Mutations in a minibinder against an ArsR-type helix-turn-helix protein

The target, an HTH ArsR-type domain-containing protein from Micromonosporaceae: MAGQTFLEADSVAAAALLGAIASPVRWRLLAFLADGATRCVCELQPVAAVPTGLLSYHLRVLREAGLVRATRRGTRVYYTIVADLPEQLHRALPAPGYACADPSVDEAVTR

The starting 63-residue binder: SDIFEEFRKKMKKKAPGDPELSKAFSDLADVMKEVFEEDGEDENVNKLMRLVMEWVERYLEKS

Predicted complex (target, then binder):
């Protein structure tokens, strides 16, 4: 279903990110990862308190939203929160008013 | 006095033009309140609430 005619891309991206965290299960998973530690799936299972297949679904939603990243170490998969969560959410929108490359070093320019 | 009421008021003031985004903010506030009532003594839950509220304020200031 392509519903792109209803929303601007900026609003769609922001709504998708908000939707990814608007779940009690996903909130608990994110909260458990909020200290920045890397945790294996075995540690996440009791926090989510859902069957393994449903846990995998929730972790995929979070990963596809860019909120966590997964790393395989041997036979285990580990998850960590994306350290720049506020920046990741900010990047989902254009920032037309940011002027970081101001050539103010050159004093020939008048304000 | 309620942090969720202040959060809702800020979102309502700053995201008025897009019904899908307004609904997403409202749904988020509802989930945060539900999780706080269930797990509100958990320090990790409170840390995440602070991060999300800070992000929303930064996002709304940009708008």
């Amino acid at each position: 279903m392509a519903g792109q005619t209803f929303l601007e891309a900026d609003s769609v991206a922001a709504a998708a990110l908000l939707g990814a965290i608007a779940s009690p299960v996903r909130w608990r998973l994110l909260a458990f990862l909020a200290d920045g530690a890397t945790r294996c799936v075995c540690e996440l299972q009791p926090v989510a308190a859902v069957p393994t297949g449903l846990l995998s679904y929730h972790l995929r939603v979070l990963r596809e939203a860019g909120l966590v990243r997964a790393t395989r170490r041997g036979t285990r998969v580990y998850y960590t929160i994306v350290a720049d969560l506020p920046e990741q959410l900010h990047r989902a929108l254009p920032a037309p008013g940011y002027a970081c490359a101001d050539p103010s070093v050159d004093e020939a320019v008048t304000r | 006095s309620d942090i969720f009421e202040e959060f809702r008021k800020k979102m309502k003031k700053k995201a008025p033009g897009d019904p899908e985004l307004s609904k997403a903010f409202s749904d988020l506030a509802d989930v945060m309140k539900e999780v706080f009532e269930e797990d509100g003594e958990d320090e990790n839950v409170n840390k995440l609430m602070r991060l999300v509220m800070e992000w929303v304020e930064r996002y709304l200031e940009k708008s």

The site on the target comprises a helical stretch from A14 to A31, including L18, I21, P24 and W27, and a segment from L85 through the loop at L93 to P96. The binder meets it with its second and third helices. All structures here are modeled, and every binding outcome is a prediction drawn from them, not a measurement. Each mutant is compared with the baseline, the best design up to that point.

The first mutant is W55->V, in the binder's helix 3, where tryptophan rests on target L18, P86 and L89. The model predicts improved binding, and V55 enters the baseline. Valine contacts target L89, H90 and L93, while binder F25 also reaches L93. The smaller side chain probably lets the helices settle better against this nonpolar patch.

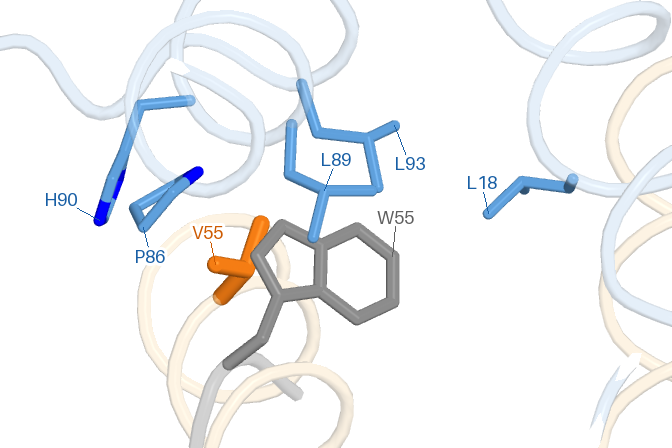
W55->V near target L18, P86, L89, H90 and L93, with the old side chain gray, the new one orange and target residues blue. Only one of the repeated predictions is pictured each time, with dashes for its possible hydrogen bonds; some don't hold up in repeat predictions, and the text doesn't count them.

K14->E reverses a charge in helix 1, at a position without steady target contact. Placed in the baseline, it leaves predicted binding about where it was and is not kept. Glutamate is likewise out of contact, which probably explains the indifference.

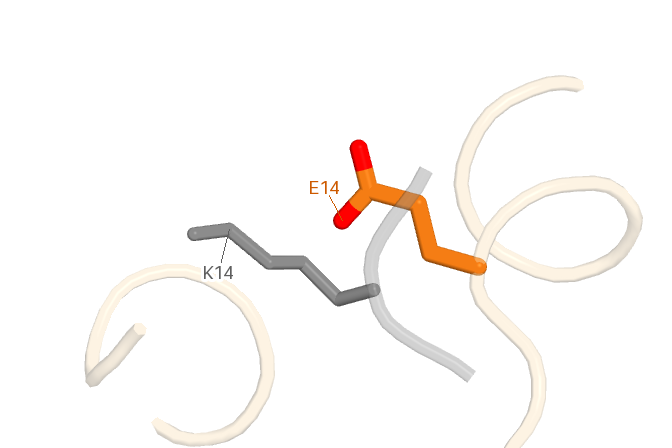
K14->E, with no target residue close enough to draw.

V31->E and L51->D put acids in place of a valine lying on target A22, S23 and P24 and a leucine lying on target P86 and L89. The modeled complex is about equally stable, and the baseline stands. E31 retains only target A22, and D51 only P86. New contacts from neighboring binder residues to target L85 and P86 may compensate.

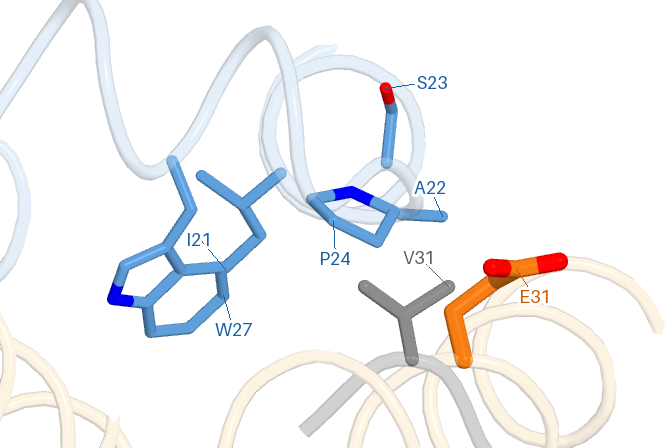
V31->E beside target A22, S23 and P24.

V31->T alters the same valine, together with K62->A, whose lysine touches target P96. The binder is expected to bind more tightly, and both mutations are carried forward. Threonine preserves valine's shape and contacts while hydrogen bonding to the backbone of target A22 and S23, and A62 sits against target A95. Either change could account for the gain.

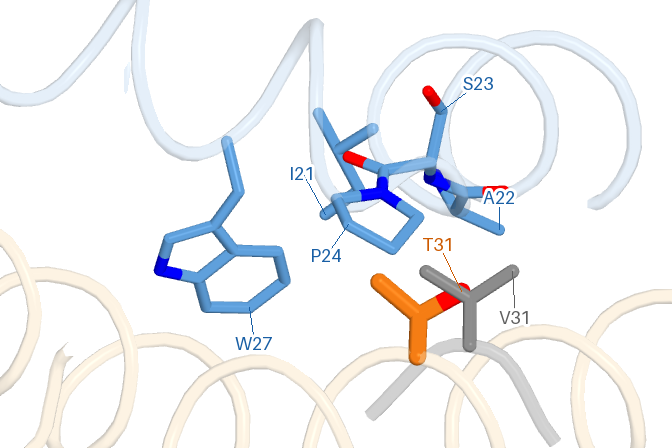
V31->T beside target A22, S23 and P24.

M49->N, R58->E and Y59->M all fall in helix 3. M49 lies on target W27, R58 grazes target H90, A95 and Y98, and Y59 covers target L93 and P94. This mutant is predicted to engage the target far less strongly and is discarded. N49 still meets W27, E58 only brushes H90, and M59 trades P94 for H90. Binder N44 and V45 lose hydrogen bonds to the target. A polar group against tryptophan and the missing tyrosine ring are both plausible costs.

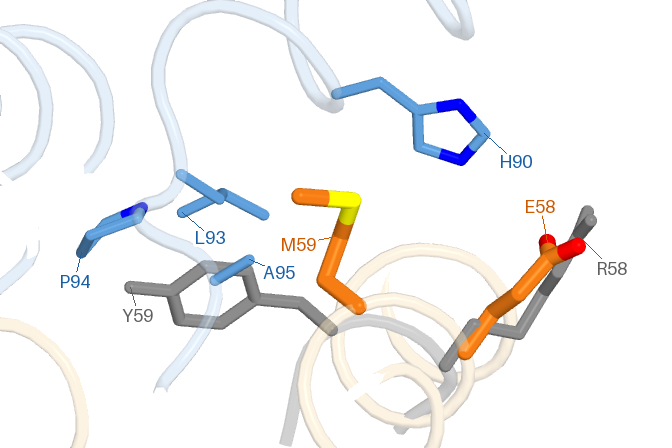
Y59->M and R58->E near target H90, L93, P94 and A95, with the old binder laid onto the new pose.

G40->P, M49->I and E54->S change a loop glycine and a helix 3 glutamate, neither in steady target contact, along with the methionine on target W27. In the model the binder holds the target more firmly, and all three join the baseline. I49 stays on W27, while P40 and S54 remain off the interface. Binder L28 gains target L18 and binder L51 gains target L85, although binder D39 loses its salt bridge to target R28. A stiffer loop or a better fit from isoleucine may help, but neither is isolated.

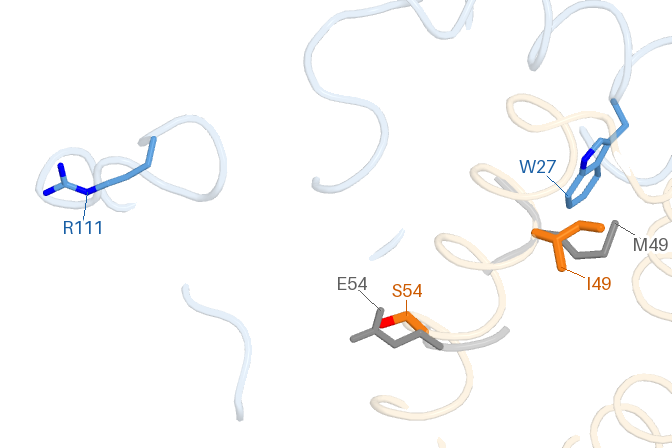
M49->I and E54->S, with target W27 and R111.

N44->K replaces an asparagine on target A31, and Y59->W a tyrosine now touching target L7, L93 and P94. The model predicts essentially unaltered binding, so neither is adopted. K44 keeps A31 but approaches the like charge of target R39. W59 keeps L93 and P94, suggesting that another aromatic ring can serve here.

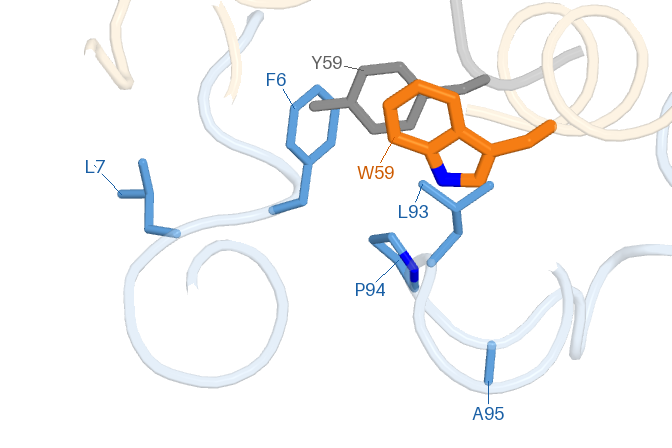
Y59->W near target L7, L93 and P94.

I49->E and Y59->Q substitute polar side chains for the isoleucine on target W27 and that same tyrosine. Placed in the baseline, they shift predicted binding unfavorably and are dropped. E49 hardly reaches W27. Q59 hydrogen bonds to target H90 and the backbone of P94, but binder L21 leaves target A14 and A15. The new bonds apparently do not repay the lost nonpolar contact.

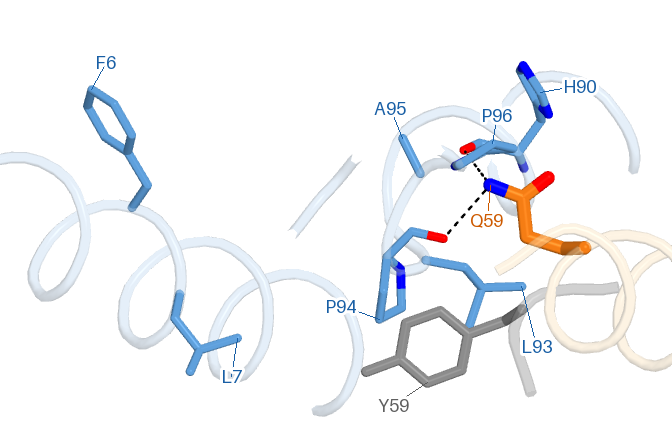
Y59->Q near target L7, H90, L93 and P94.

V35->A shortens a helix 2 residue that touches target P24 and W27. The modeled complex is less stable, and valine stays. Alanine reaches only W27, and binder L28 and V45 lose, respectively, a contact and a hydrogen bond with that tryptophan. Valine's branches probably fill the space between the two target rings.

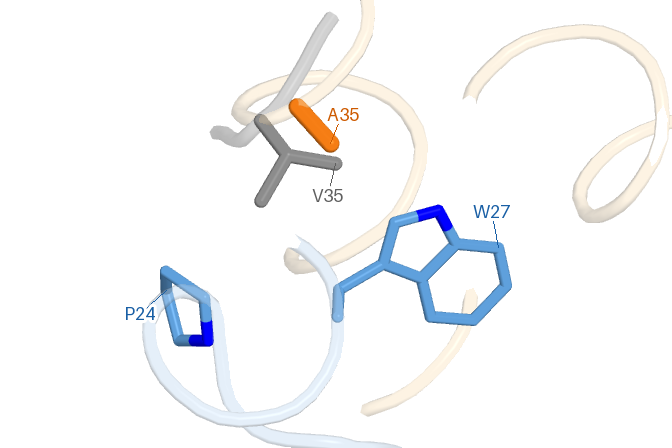
V35->A beside target P24 and W27.

T31->V changes the threonine hydrogen bonded to the backbone of target A22, and V45->I enlarges a residue on target W27 and A31. The binder is expected to bind about as tightly, and the baseline is unchanged. V31 and I45 lie against the same residues as their predecessors. The threonine's hydrogen bond therefore seems dispensable, unless isoleucine offsets its loss.

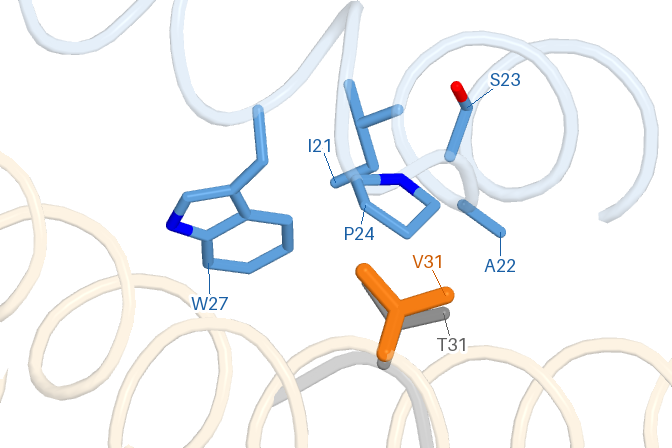
T31->V near target A22, S23, P24 and W27, with the old binder laid onto the new pose.

A24->T, L28->F and E34->M lie along helix 2. The alanine touches target L18, the leucine target L18, I21 and W27, and the glutamate target P24. This mutant is predicted to engage the target far less strongly and is set aside. F28 keeps leucine's partners, T24 adds target A15, and M34 only skims P24. Binder L21 loses target A14 and A15, so the added bulk may wedge the helix away.

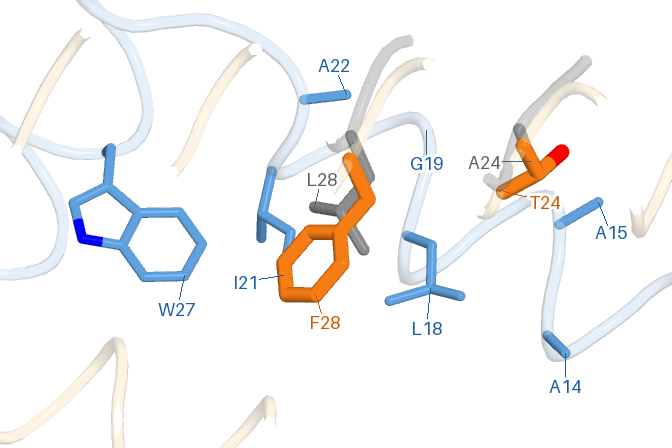
L28->F and A24->T near target A15, L18, I21 and W27.

L21->R, F25->Y and A62->R replace residues that rest, respectively, on target S11, A14 and A15, on target L18, and on target A95 and P96. In the model the binder holds the target less firmly, and none is retained. Y25 still meets L18, but both arginines make only glancing contact. Long, charged side chains seem poorly suited to these largely nonpolar surfaces.

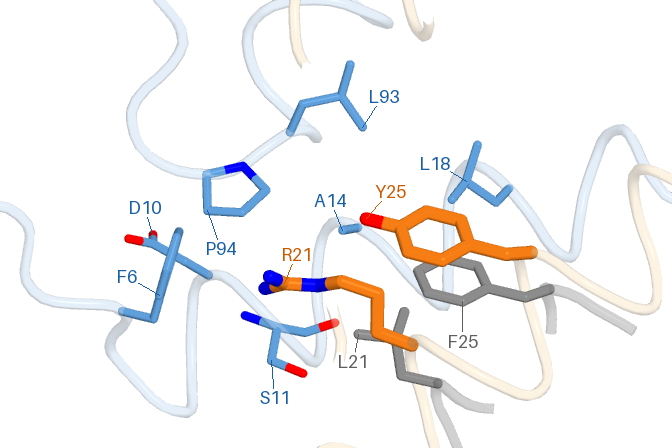
L21->R and F25->Y near target S11, A14 and L18.

L21->A, D27->A and L28->R alter those two helix 2 leucines and an aspartate that just brushes target A22. The model predicts severely impaired binding, and the baseline stands. The mutant cannot be placed on the target reliably, so its contacts are unknown. Trimming one leucine and forcing a charge toward target L18, I21 and W27 are likely causes.

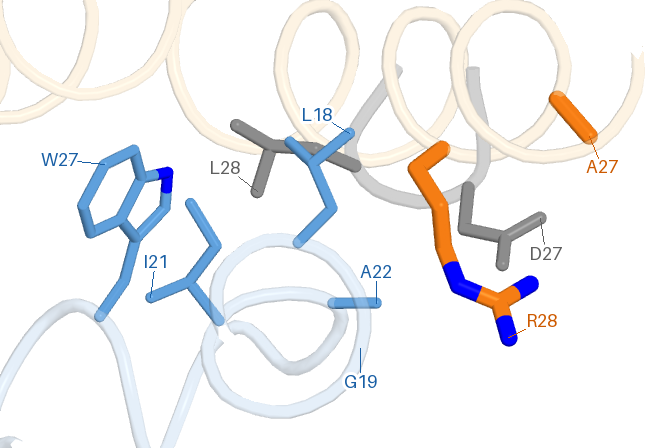
L28->R and D27->A near target L18, I21, A22 and W27.

R8->K exchanges one basic residue for another in helix 1, without steady target contact beforehand. It leaves predicted binding about where it was and is not kept. Lysine also stays clear of the target, and a few contacts lapse elsewhere without evident cost.

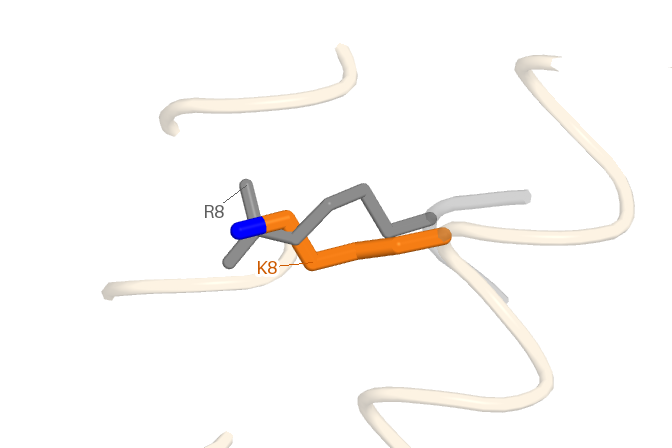
R8->K, with no target residue near enough to show.

L21->A and L28->E revisit the helix 2 leucines, alongside L48->I, whose leucine lies on target W27 and L30. The modeled complex is much less stable, and the mutant is discarded. No dependable binding arrangement emerges. Position 28 may reject either charge, though both charged mutants also carry L21->A, which could share the blame.

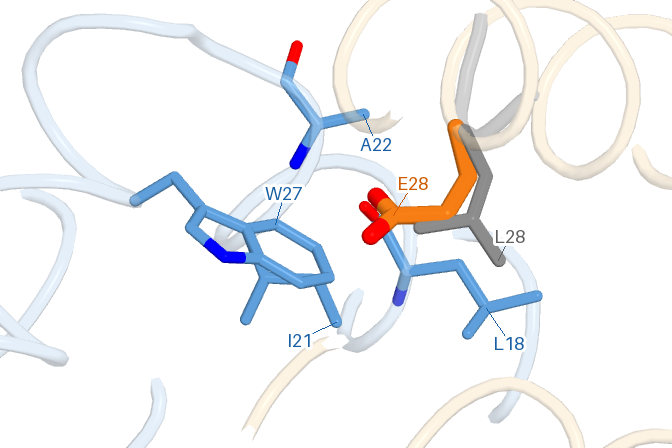
L28->E near target L18, I21 and W27, with the mutant laid onto the earlier design's pose.

I49->Y and V55->S replace the isoleucine on target W27 and the valine on target L89, H90 and L93. The binder is expected to bind far less tightly, and neither is adopted. Y49 scarcely meets W27, S55 retains only L89, and binder L28 loses target L18 and W27. Tyrosine may be too large for its place, and serine too small and polar.

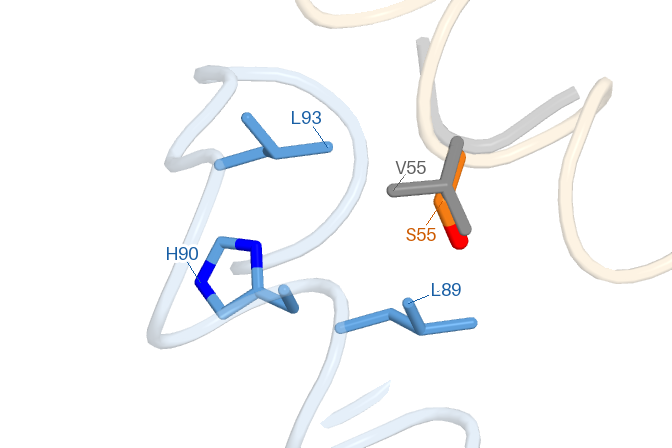
V55->S beside target L89, H90 and L93.

The best design carries V31->T, G40->P, M49->I, E54->S, W55->V and K62->A. It is predicted to bind far better than the starting design, with a confidently modeled interface.

Its sequence: SDIFEEFRKKMKKKAPGDPELSKAFSDLADTMKEVFEEDPEDENVNKLIRLVMSVVERYLEAS

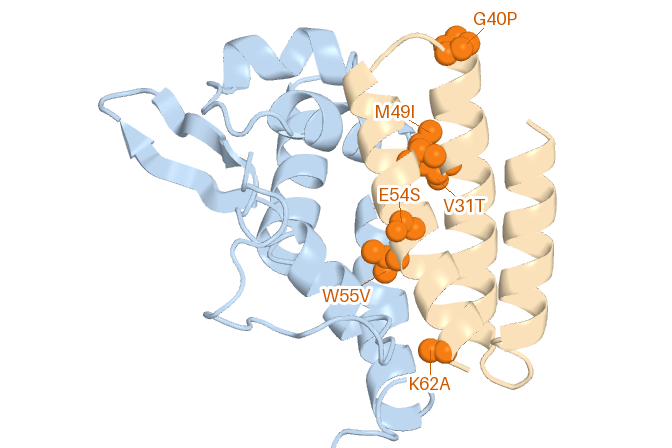
The final complex, with the target pale blue, the binder pale orange and side chains that differ from the start as orange spheres.

For this target, the predictions favor a mostly nonpolar face of medium-sized side chains. On binder helix 2, they favor leucine at 21 against target A14 and A15, leucine at 28 against target L18, I21 and W27, and valine over alanine at 35. Position 31 accepts threonine or valine. On helix 3, they favor an aliphatic residue such as isoleucine at 49 against target W27, valine over tryptophan at 55 against target L89, H90 and L93, and an aromatic ring at 59 over target L93 and P94. Alanine suffices at 62, and the helix 1 positions tested matter little.

The predictions argue against charge or extra bulk at binder position 28, arginine or alanine at 21, and polar replacements at 49, 55 and 59. Only the preferences at 35 and 55, for valine over alanine and tryptophan respectively, rest on single mutations at the interface; the others are inferred from combined changes.